Side-chain replacements in a minibinder against CoA pyrophosphatase

The target is a CoA pyrophosphatase from a Gammaproteobacteria bacterium, possibly one domain of the full protein. Its site combines arginine-bearing loops with exposed aromatic and aliphatic side chains, and a 72-residue minibinder meets it with two helices.

Target sequence: MLKRSMPKQYDLPGFLRNSDLPDTSDSDSRPTKKAAVLIPLLRKDEDWHVLFIRRSHRDGDRHSGQVAFPGGKHEADDASIRHTALREAEEEIGLDQRRVEVLGELSPYLTISDYRIHPFVSIIPWPLDLTAQDSEVARIFSMPLAWLRDEDNYYLKIPENRASLPARVPRRTPAVYYNTYDGELLWGATARMTLTLLKALDDGQIRID

Starting binder: NKLRELELELYEVIDDLWQRYNAQEFLEGEYERGQVSEEIYERIMKKLKYQIKTAKEEIEELIKQIEEVLNQ

Co-folded model of the target and the binder:
Amino acid sequence: MLKRSMPKQYDLPGFLRNSDLPDTSDSDSRPTKKAAVLIPLLRKDEDWHVLFIRRSHRDGDRHSGQVAFPGGKHEADDASIRHTALREAEEEIGLDQRRVEVLGELSPYLTISDYRIHPFVSIIPWPLDLTAQDSEVARIFSMPLAWLRDEDNYYLKIPENRASLPARVPRRTPAVYYNTYDGELLWGATARMTLTLLKALDDGQIRID
Amino acid sequence: NKLRELELELYEVIDDLWQRYNAQEFLEGEYERGQVSEEIYERIMKKLKYQIKTAKEEIEELIKQIEEVLNQ
């Protein structure tokens, strides 16, 4: 049973502007499993787009070929979790960090395995020469923001069988599935973070123009 | 706490498996309604089948590791 809009009880706390983020500051980040993604916004002519990657095939990897944002795991040498997002984007798609205007951070996405994924919203110039790192990225592509915003293009599914997960694991978060676009299927955590971005834009917490 | 970490990883992979089955059902519906070409359908479905196969293998390996921890 699919619902087109996110029910209110699943609202995330929001968006922190880049100027309000801590400069550094986690003297004690090693016990926490953290990752970051970069959500790059770009303008093609008069239309805003969100940039995605499709991950390369990798033997034995259940995420083989998954549509995702650029990003990866926090490393001890990263100055901040924001730096993790920028470093991973540069490594994966050759995105020069100096060309990235970070607008801020959406509420972190918590996985079942206790990973915390920090999504950073940014603007990049376009066109831009990007280079996929072949072992990690099979395709760099974008989807129009207007298409992603249209509720006719995505469906929500609430898991019906709670017995398959232990009680301590949150089960109330709907799964998000987009219709196919340009030969790509967007779902999972990446689709969920896309809806969080759209809510922040619609609520006026992020201004692009 | 290795057992707890393995249990959480197992539940995550099981949840990932269910989400992929749902993605297959969604894509099958799009194809049946004529909203995606046969070429695109087959390419995405091949990818989903590979992800499902890999998730099942990970589940088997995690169960084996949990059994090893429980037998020490």
């Amino acid at each position: 049973m699919l619902k087109r809009s996110m029910p209110k009880q699943y609202d995330l706390p929001g968006f922190l502007r880049n100027s309000d983020l801590p400069d550094t500051s986690d003297s004690d980040s090693r016990p926490t499993k953290k990752a970051a993604v970069l959500i790059p916004l770009l303008r093609k002519d008069e239309d805003w787009h969100v940039l995605f990657i499709r991950r390369s095939h990798r033997d034995g990897d259940r995420h083989s070929g998954q549509v995702a944002f650029p990003g990866g795991k926090h490393e001890a040498d990263d100055a901040s979790i924001r730096h993790t997002a920028l470093r991973e984007a540069e490594e994966e798609i050759g995105l020069d960090q100096r060309r990235v205007e970070v607008l801020g951070e959406l509420s972190p996405y918590l996985t079942i395995s206790d990973y915390r994924i920090h999504p950073f919203v940014s603007i990049i110039p376009w066109p831009l020469d990007l280079t996929a790192q072949d072992s990690e990225v099979a395709r760099i592509f974008s989807m129009p923001l207007a298409w992603l915003r249209d509720e006719d293009n995505y469906y929500l599914k609430i898991p019906e069988n709670r017995a398959s997960l232990p009680a301590r694991v949150p089960r109330r978060t709907p799964a998000v599935y987009y219709n196919t676009y340009d030969g790509e299927l967007l779902w999972g955590a990446t689709a969920r973070m896309t809806l969080t971005l759209l809510k922040a834009l619609d609520d006026g917490q992020i201004r692009i123009d | 706490n290795k057992l707890r970490e393995l249990e959480l990883e197992l539940y995550e992979v099981i949840d990932d498996l269910w989400q992929r089955y749902n993605a297959q059902e969604f894509l099958e519906g799009e194809y049946e309604r004529g909203q995606v070409s046969e070429e695109i359908y087959e390419r995405i479905m091949k990818k989903l089948k590979y992800q499902i196969k890999t998730a099942k293998e990970e589940i088997e390996e995690l169960i084996k590791q949990i059994e090893e921890v429980l037998n020490q």

All structures and binding outcomes here come from computation, with no measurements behind them. Each mutant is compared with the working design, meaning the best one so far. Target residues are labelled as such, and all others are the binder's.

1. The Q19V+E58R replacements sharply reduce predicted affinity, leaving no reliable pose. Q19 on helix 1 lies against target W187 and makes a backbone hydrogen bond with target Y177, while E58 on helix 2 forms a salt bridge with target R62. An arginine at 58 would plausibly repel that partner, though the valine may contribute too.

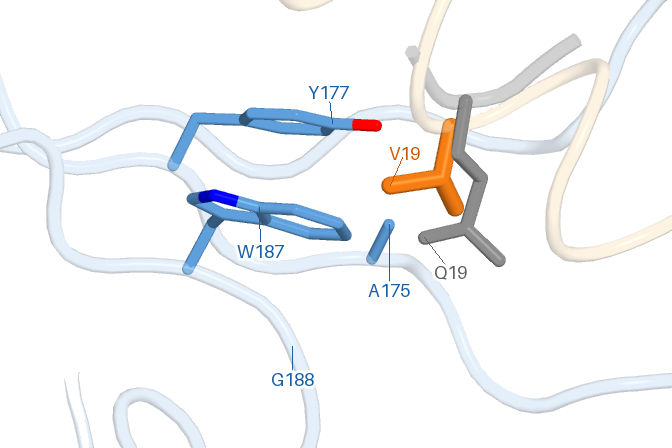
Q19V beside target Y177 and W187, with the old side chain gray, the new one orange and target residues blue. Throughout, dashed lines are the polar contacts of just the one model drawn; only those that persist from model to model count as bonds in the text.

2. The short version for D16F: much worse predicted binding. D16 on helix 1 rests against target R62 and pairs with its charge. Phenylalanine cannot keep that salt bridge, which may be why no dependable complex emerges.

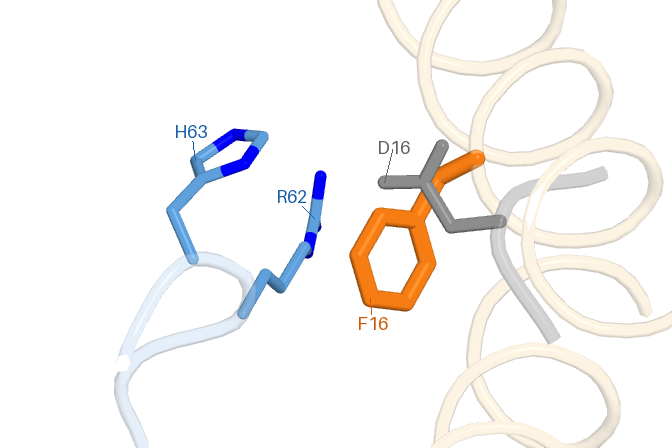
D16F with target R62 and H63.

3. With Q19W+F26E, the binder is predicted to hold the target far less firmly, and its placement is uncertain. F26 on helix 1 sits among target Y155, Y178, N179 and L185. Putting a charge there could be costly, as could tryptophan's bulk beside target W187.

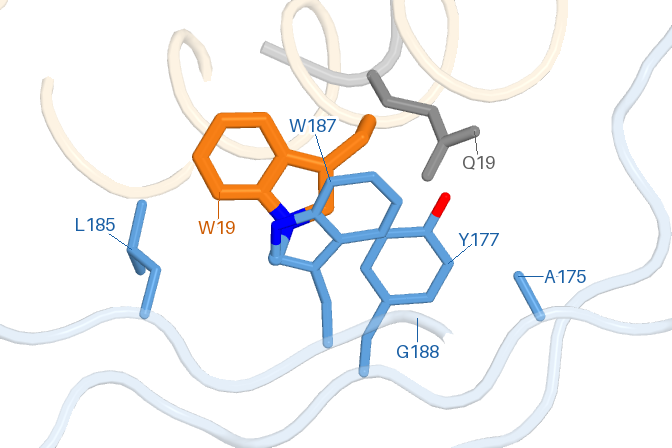
Q19W with target Y177, L185 and W187.

4. The D16I replacement greatly reduces modelled affinity, again without a trustworthy pose. Isoleucine is smaller than phenylalanine but equally unable to pair with target R62, so ring size alone seems an unlikely explanation.

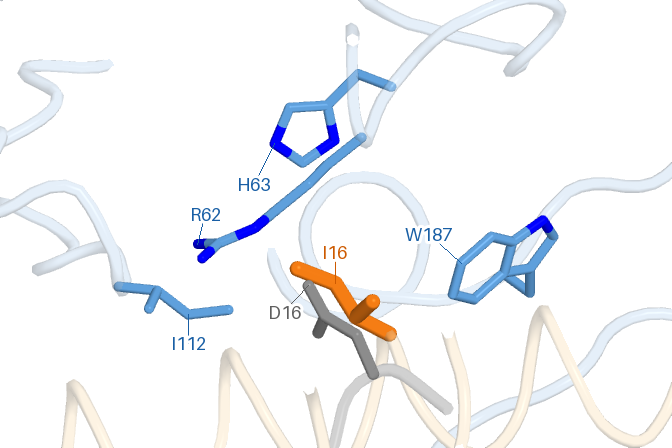
D16I with target R62, H63, I112 and W187.

5. The short version for L8D+E12D: no real change in predicted binding. On helix 1, L8 only grazes the target, whereas D8 contacts target I112 and S113 and forms a salt bridge with target R168. D12 keeps the hydrogen bonds to target T111, I112 and S113 but, being shorter, loses the bridge to target R62. Gain and loss may cancel, and neither replacement is kept.

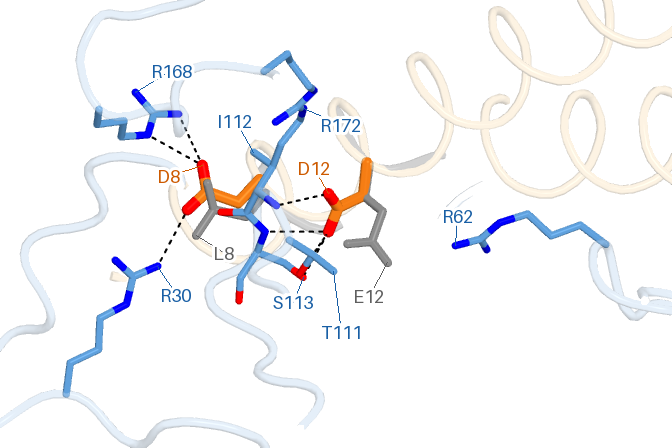
L8D+E12D with target R62, T111, I112, S113 and R168.

6. With D16Y, the binder is expected to grip far less firmly, and no convincing pose results. Tyrosine offers a hydroxyl but no negative charge for target R62, which again suggests that the carboxylate matters.

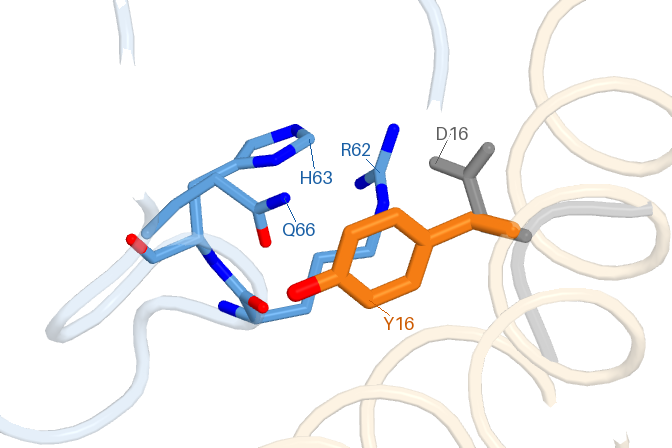
D16Y laid onto the earlier design's pose, with target R62, H63 and Q66.

7. The Q19E replacement enhances predicted affinity. Glutamate retains the backbone hydrogen bond with target Y177 and adds salt bridges to target R172 and R192. It has nearly the same shape as glutamine, so charge pairing is the likely benefit. This mutant becomes the working design.

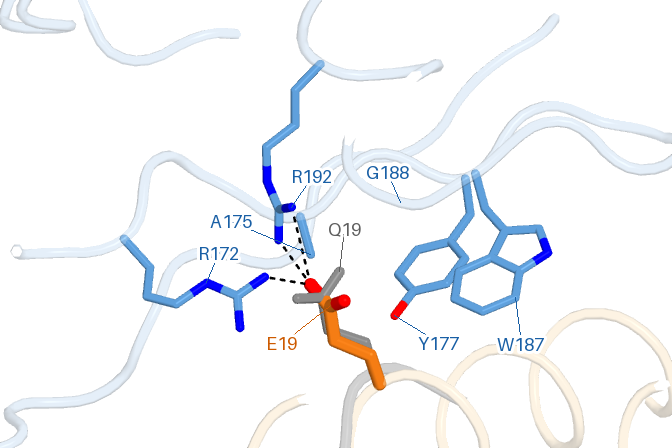
Q19E with target R172, Y177, W187 and R192.

8. The short version for R4Y+R20E: about the same computed binding. On helix 1, R4 lies against the like-charged target R168, while Y4 finds no lasting partner. E20 still touches target W187 but drops the hydrogen bonds to target H63 and the target R62 backbone. New packing of W18 on target K157, I158 and P159 may compensate. The working design stands.

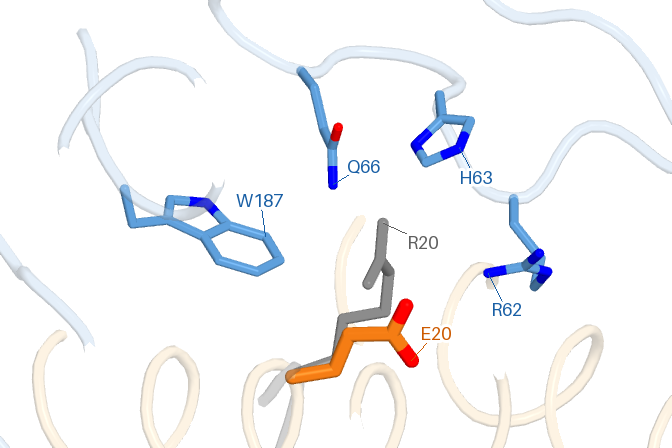
R20E with target R62, H63, Q66 and W187.

9. With R4W+R33V, the modelled hold is far weaker. Position 4 moves from target R168 to target R30, and position 33, also on helix 1, loses its faint touch on target Y155. The whole binder shifts, breaking N22's hydrogen bond to target K157 and E30's packing on target N179 and T180. The shift may explain the loss, but neither replacement can be singled out.

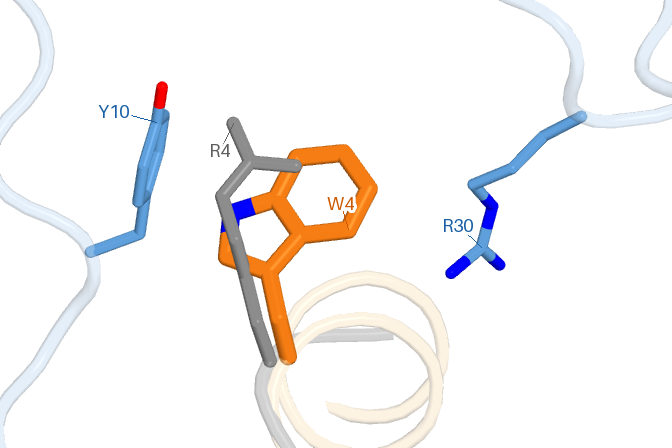
R4W with target Y10 and R30, the old binder laid onto the new pose.

10. The E25A+F26H replacements enhance computed affinity. Position 25 has no stable target contact before or after. At 26, histidine trades phenylalanine's broad packing for hydrogen bonds to target N179 and the target Y178 backbone, while staying against target Y177. A polar ring seems to suit this edge of the site, although its effect is not isolated. Both replacements are carried forward.

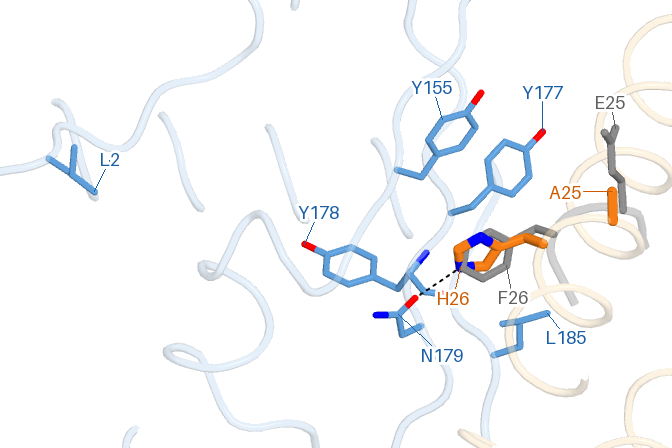
E25A+F26H with target Y155, Y177, Y178 and N179.

11. The short version for T54V: no change expected in binding. On helix 2, either side chain rests on target G60, D61 and R62, so shape appears to matter more than the hydroxyl. T54 stays.

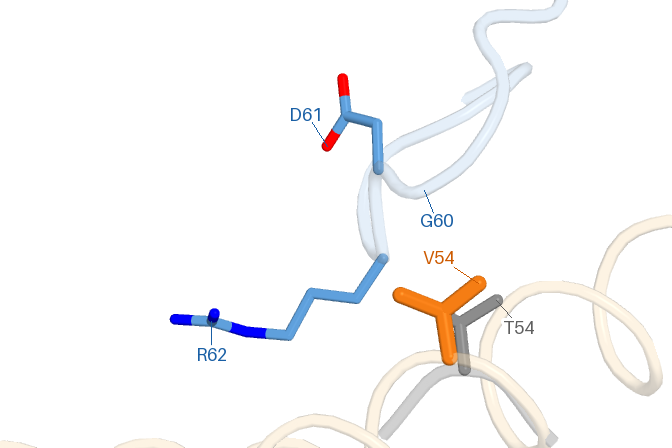
T54V with target G60, D61 and R62.

12. With L8F+R20K, the binder is predicted to hold about as firmly. F8 keeps the contact with target P166 and also reaches target R168. K20 preserves the hydrogen bond to the target R62 backbone but loses target H63 and W187, and E12 loses its bridge to target R62. These trades may balance, and the pair is not adopted.

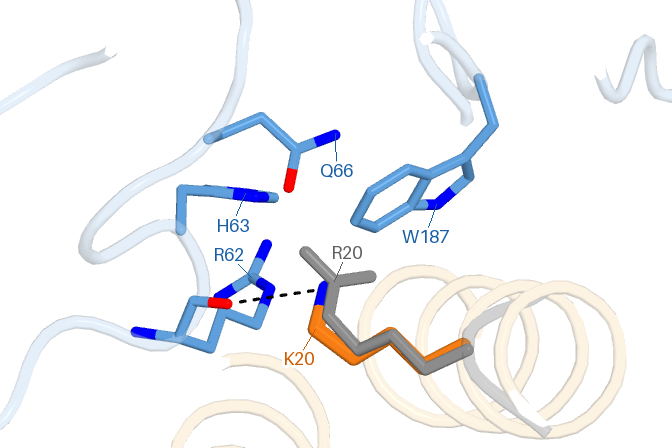
R20K with target R62, H63, Q66 and W187.

13. The D15E+Y50N replacements reduce predicted affinity. E15 on helix 1 still meets target I112 but lacks D15's salt bridge to target R162. On helix 2, Y50 covers target H57 and S64 and hydrogen-bonds to the target G60 backbone, whereas the shorter asparagine scarcely reaches target H57. Either loss could account for the decline.

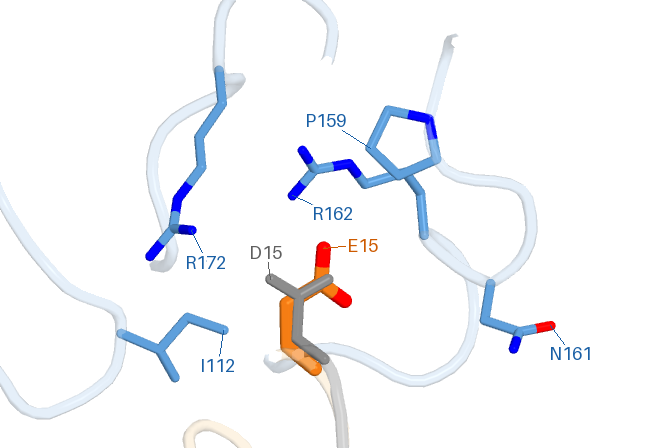
D15E with target I112, R162 and R172.

14. The short version for I14E+E19S: much worse modelled binding, with no reliable pose. Serine removes E19's salt bridge to target R192 and offers less surface to target W187. That fits the earlier benefit of glutamate here, but a new charge at 14 on helix 1, where isoleucine only brushes target N161, may also hurt.

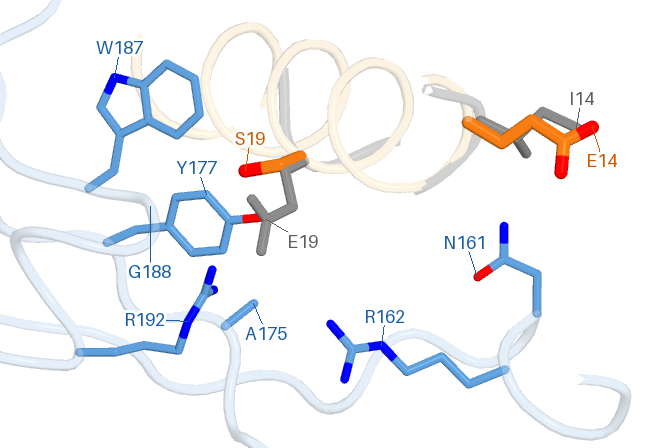
I14E+E19S laid onto the earlier design's pose, with target N161, Y177, W187 and R192.

15. With A23Q+I40V, the computed grip is far looser. A23 on helix 1 fits against target Y177 and W187. Glutamine also reaches target L185, but nearby hydrogen bonds rearrange: E19 loses its backbone bond with target Y177 and R20 its bond to target H63, while others form. Crowding is plausible, though V40 on helix 2 also gives up most of I40's contact with target G183.

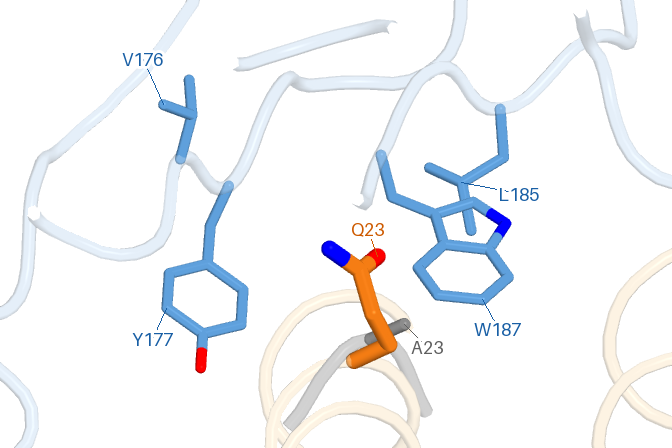
A23Q with target Y177, L185 and W187.

16. The R20T+K47D replacements enhance predicted affinity. T20 stays against target W187 without arginine's hydrogen bonds. On helix 2, D47 loses K47's hydrogen bond to the target G65 backbone but removes a positive charge near target R54, and R43 gains a salt bridge to target E184. Reduced repulsion may outweigh the lost bonds, though the two effects cannot be separated. Both join the working design.

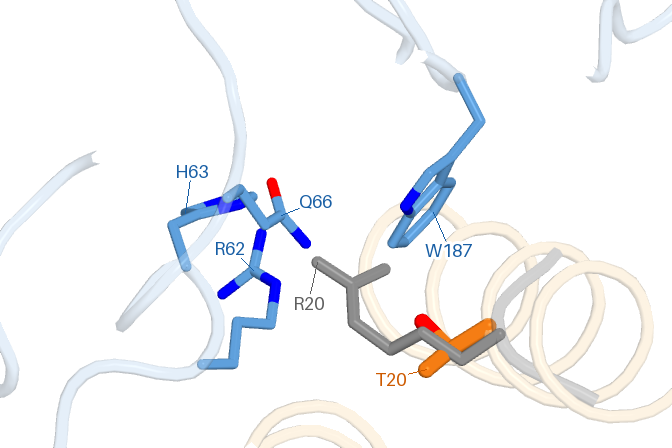
R20T with target R62, H63, Q66 and W187.

17. The short version for A23F+I44F: much worse predicted binding. F23 adds contact with target L185, and F44 on helix 2 keeps target L185 while adding target E184. However, H26 loses its hydrogen bond to target N179, and E30 loses those to target T180. The larger rings may wedge the binder away from that loop.

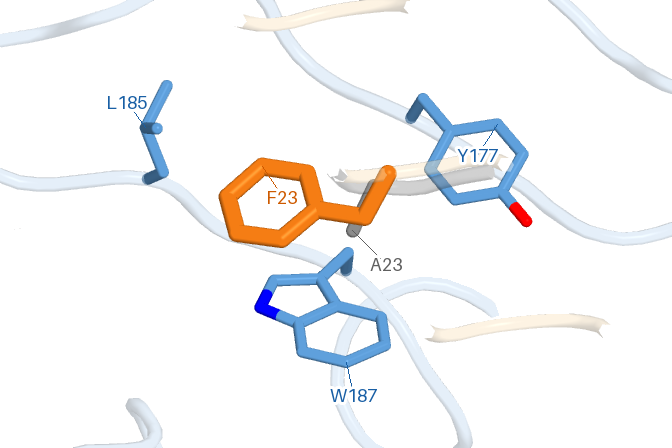
A23F with target Y177, L185 and W187.

The best design overall is mutant 16, which carries Q19E+R20T+E25A+F26H+K47D and is predicted to bind far better than the start.

Final binder: NKLRELELELYEVIDDLWETYNAQAHLEGEYERGQVSEEIYERIMKDLKYQIKTAKEEIEELIKQIEEVLNQ

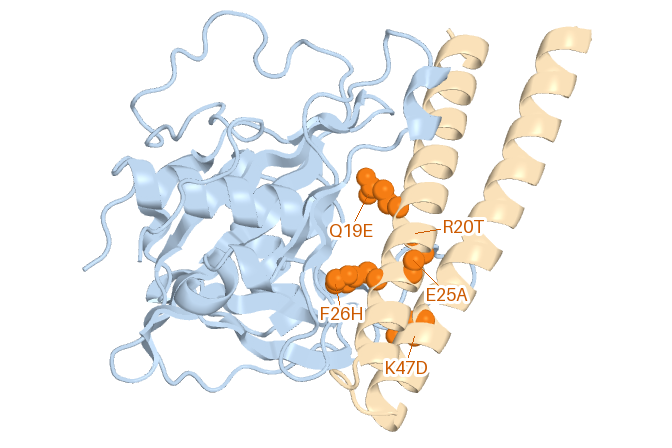
The final complex, with the target pale blue, the binder pale orange and the side chains that differ from the start as orange spheres.

The predictions favor a binder that answers this target's arginines with acidic side chains. The clearest cases are aspartate at 16 for target R62 and glutamate at 19 for target R192. E12 and E58 also pair with target R62, and D15 with target R162. On the weaker evidence of paired replacements, the predictions favor a small residue at 23 against target Y177 and W187, a hydrogen-bonding ring at 26, tyrosine at 50, and threonine at 20 together with aspartate at 47. Position 54 accepts threonine or valine.

The main thing to avoid is a hydrophobic or aromatic residue at 16. Arginine at 58, loss of the acid at 19, and added bulk around 23 and 44 also look risky, even where a larger side chain touches more of the target.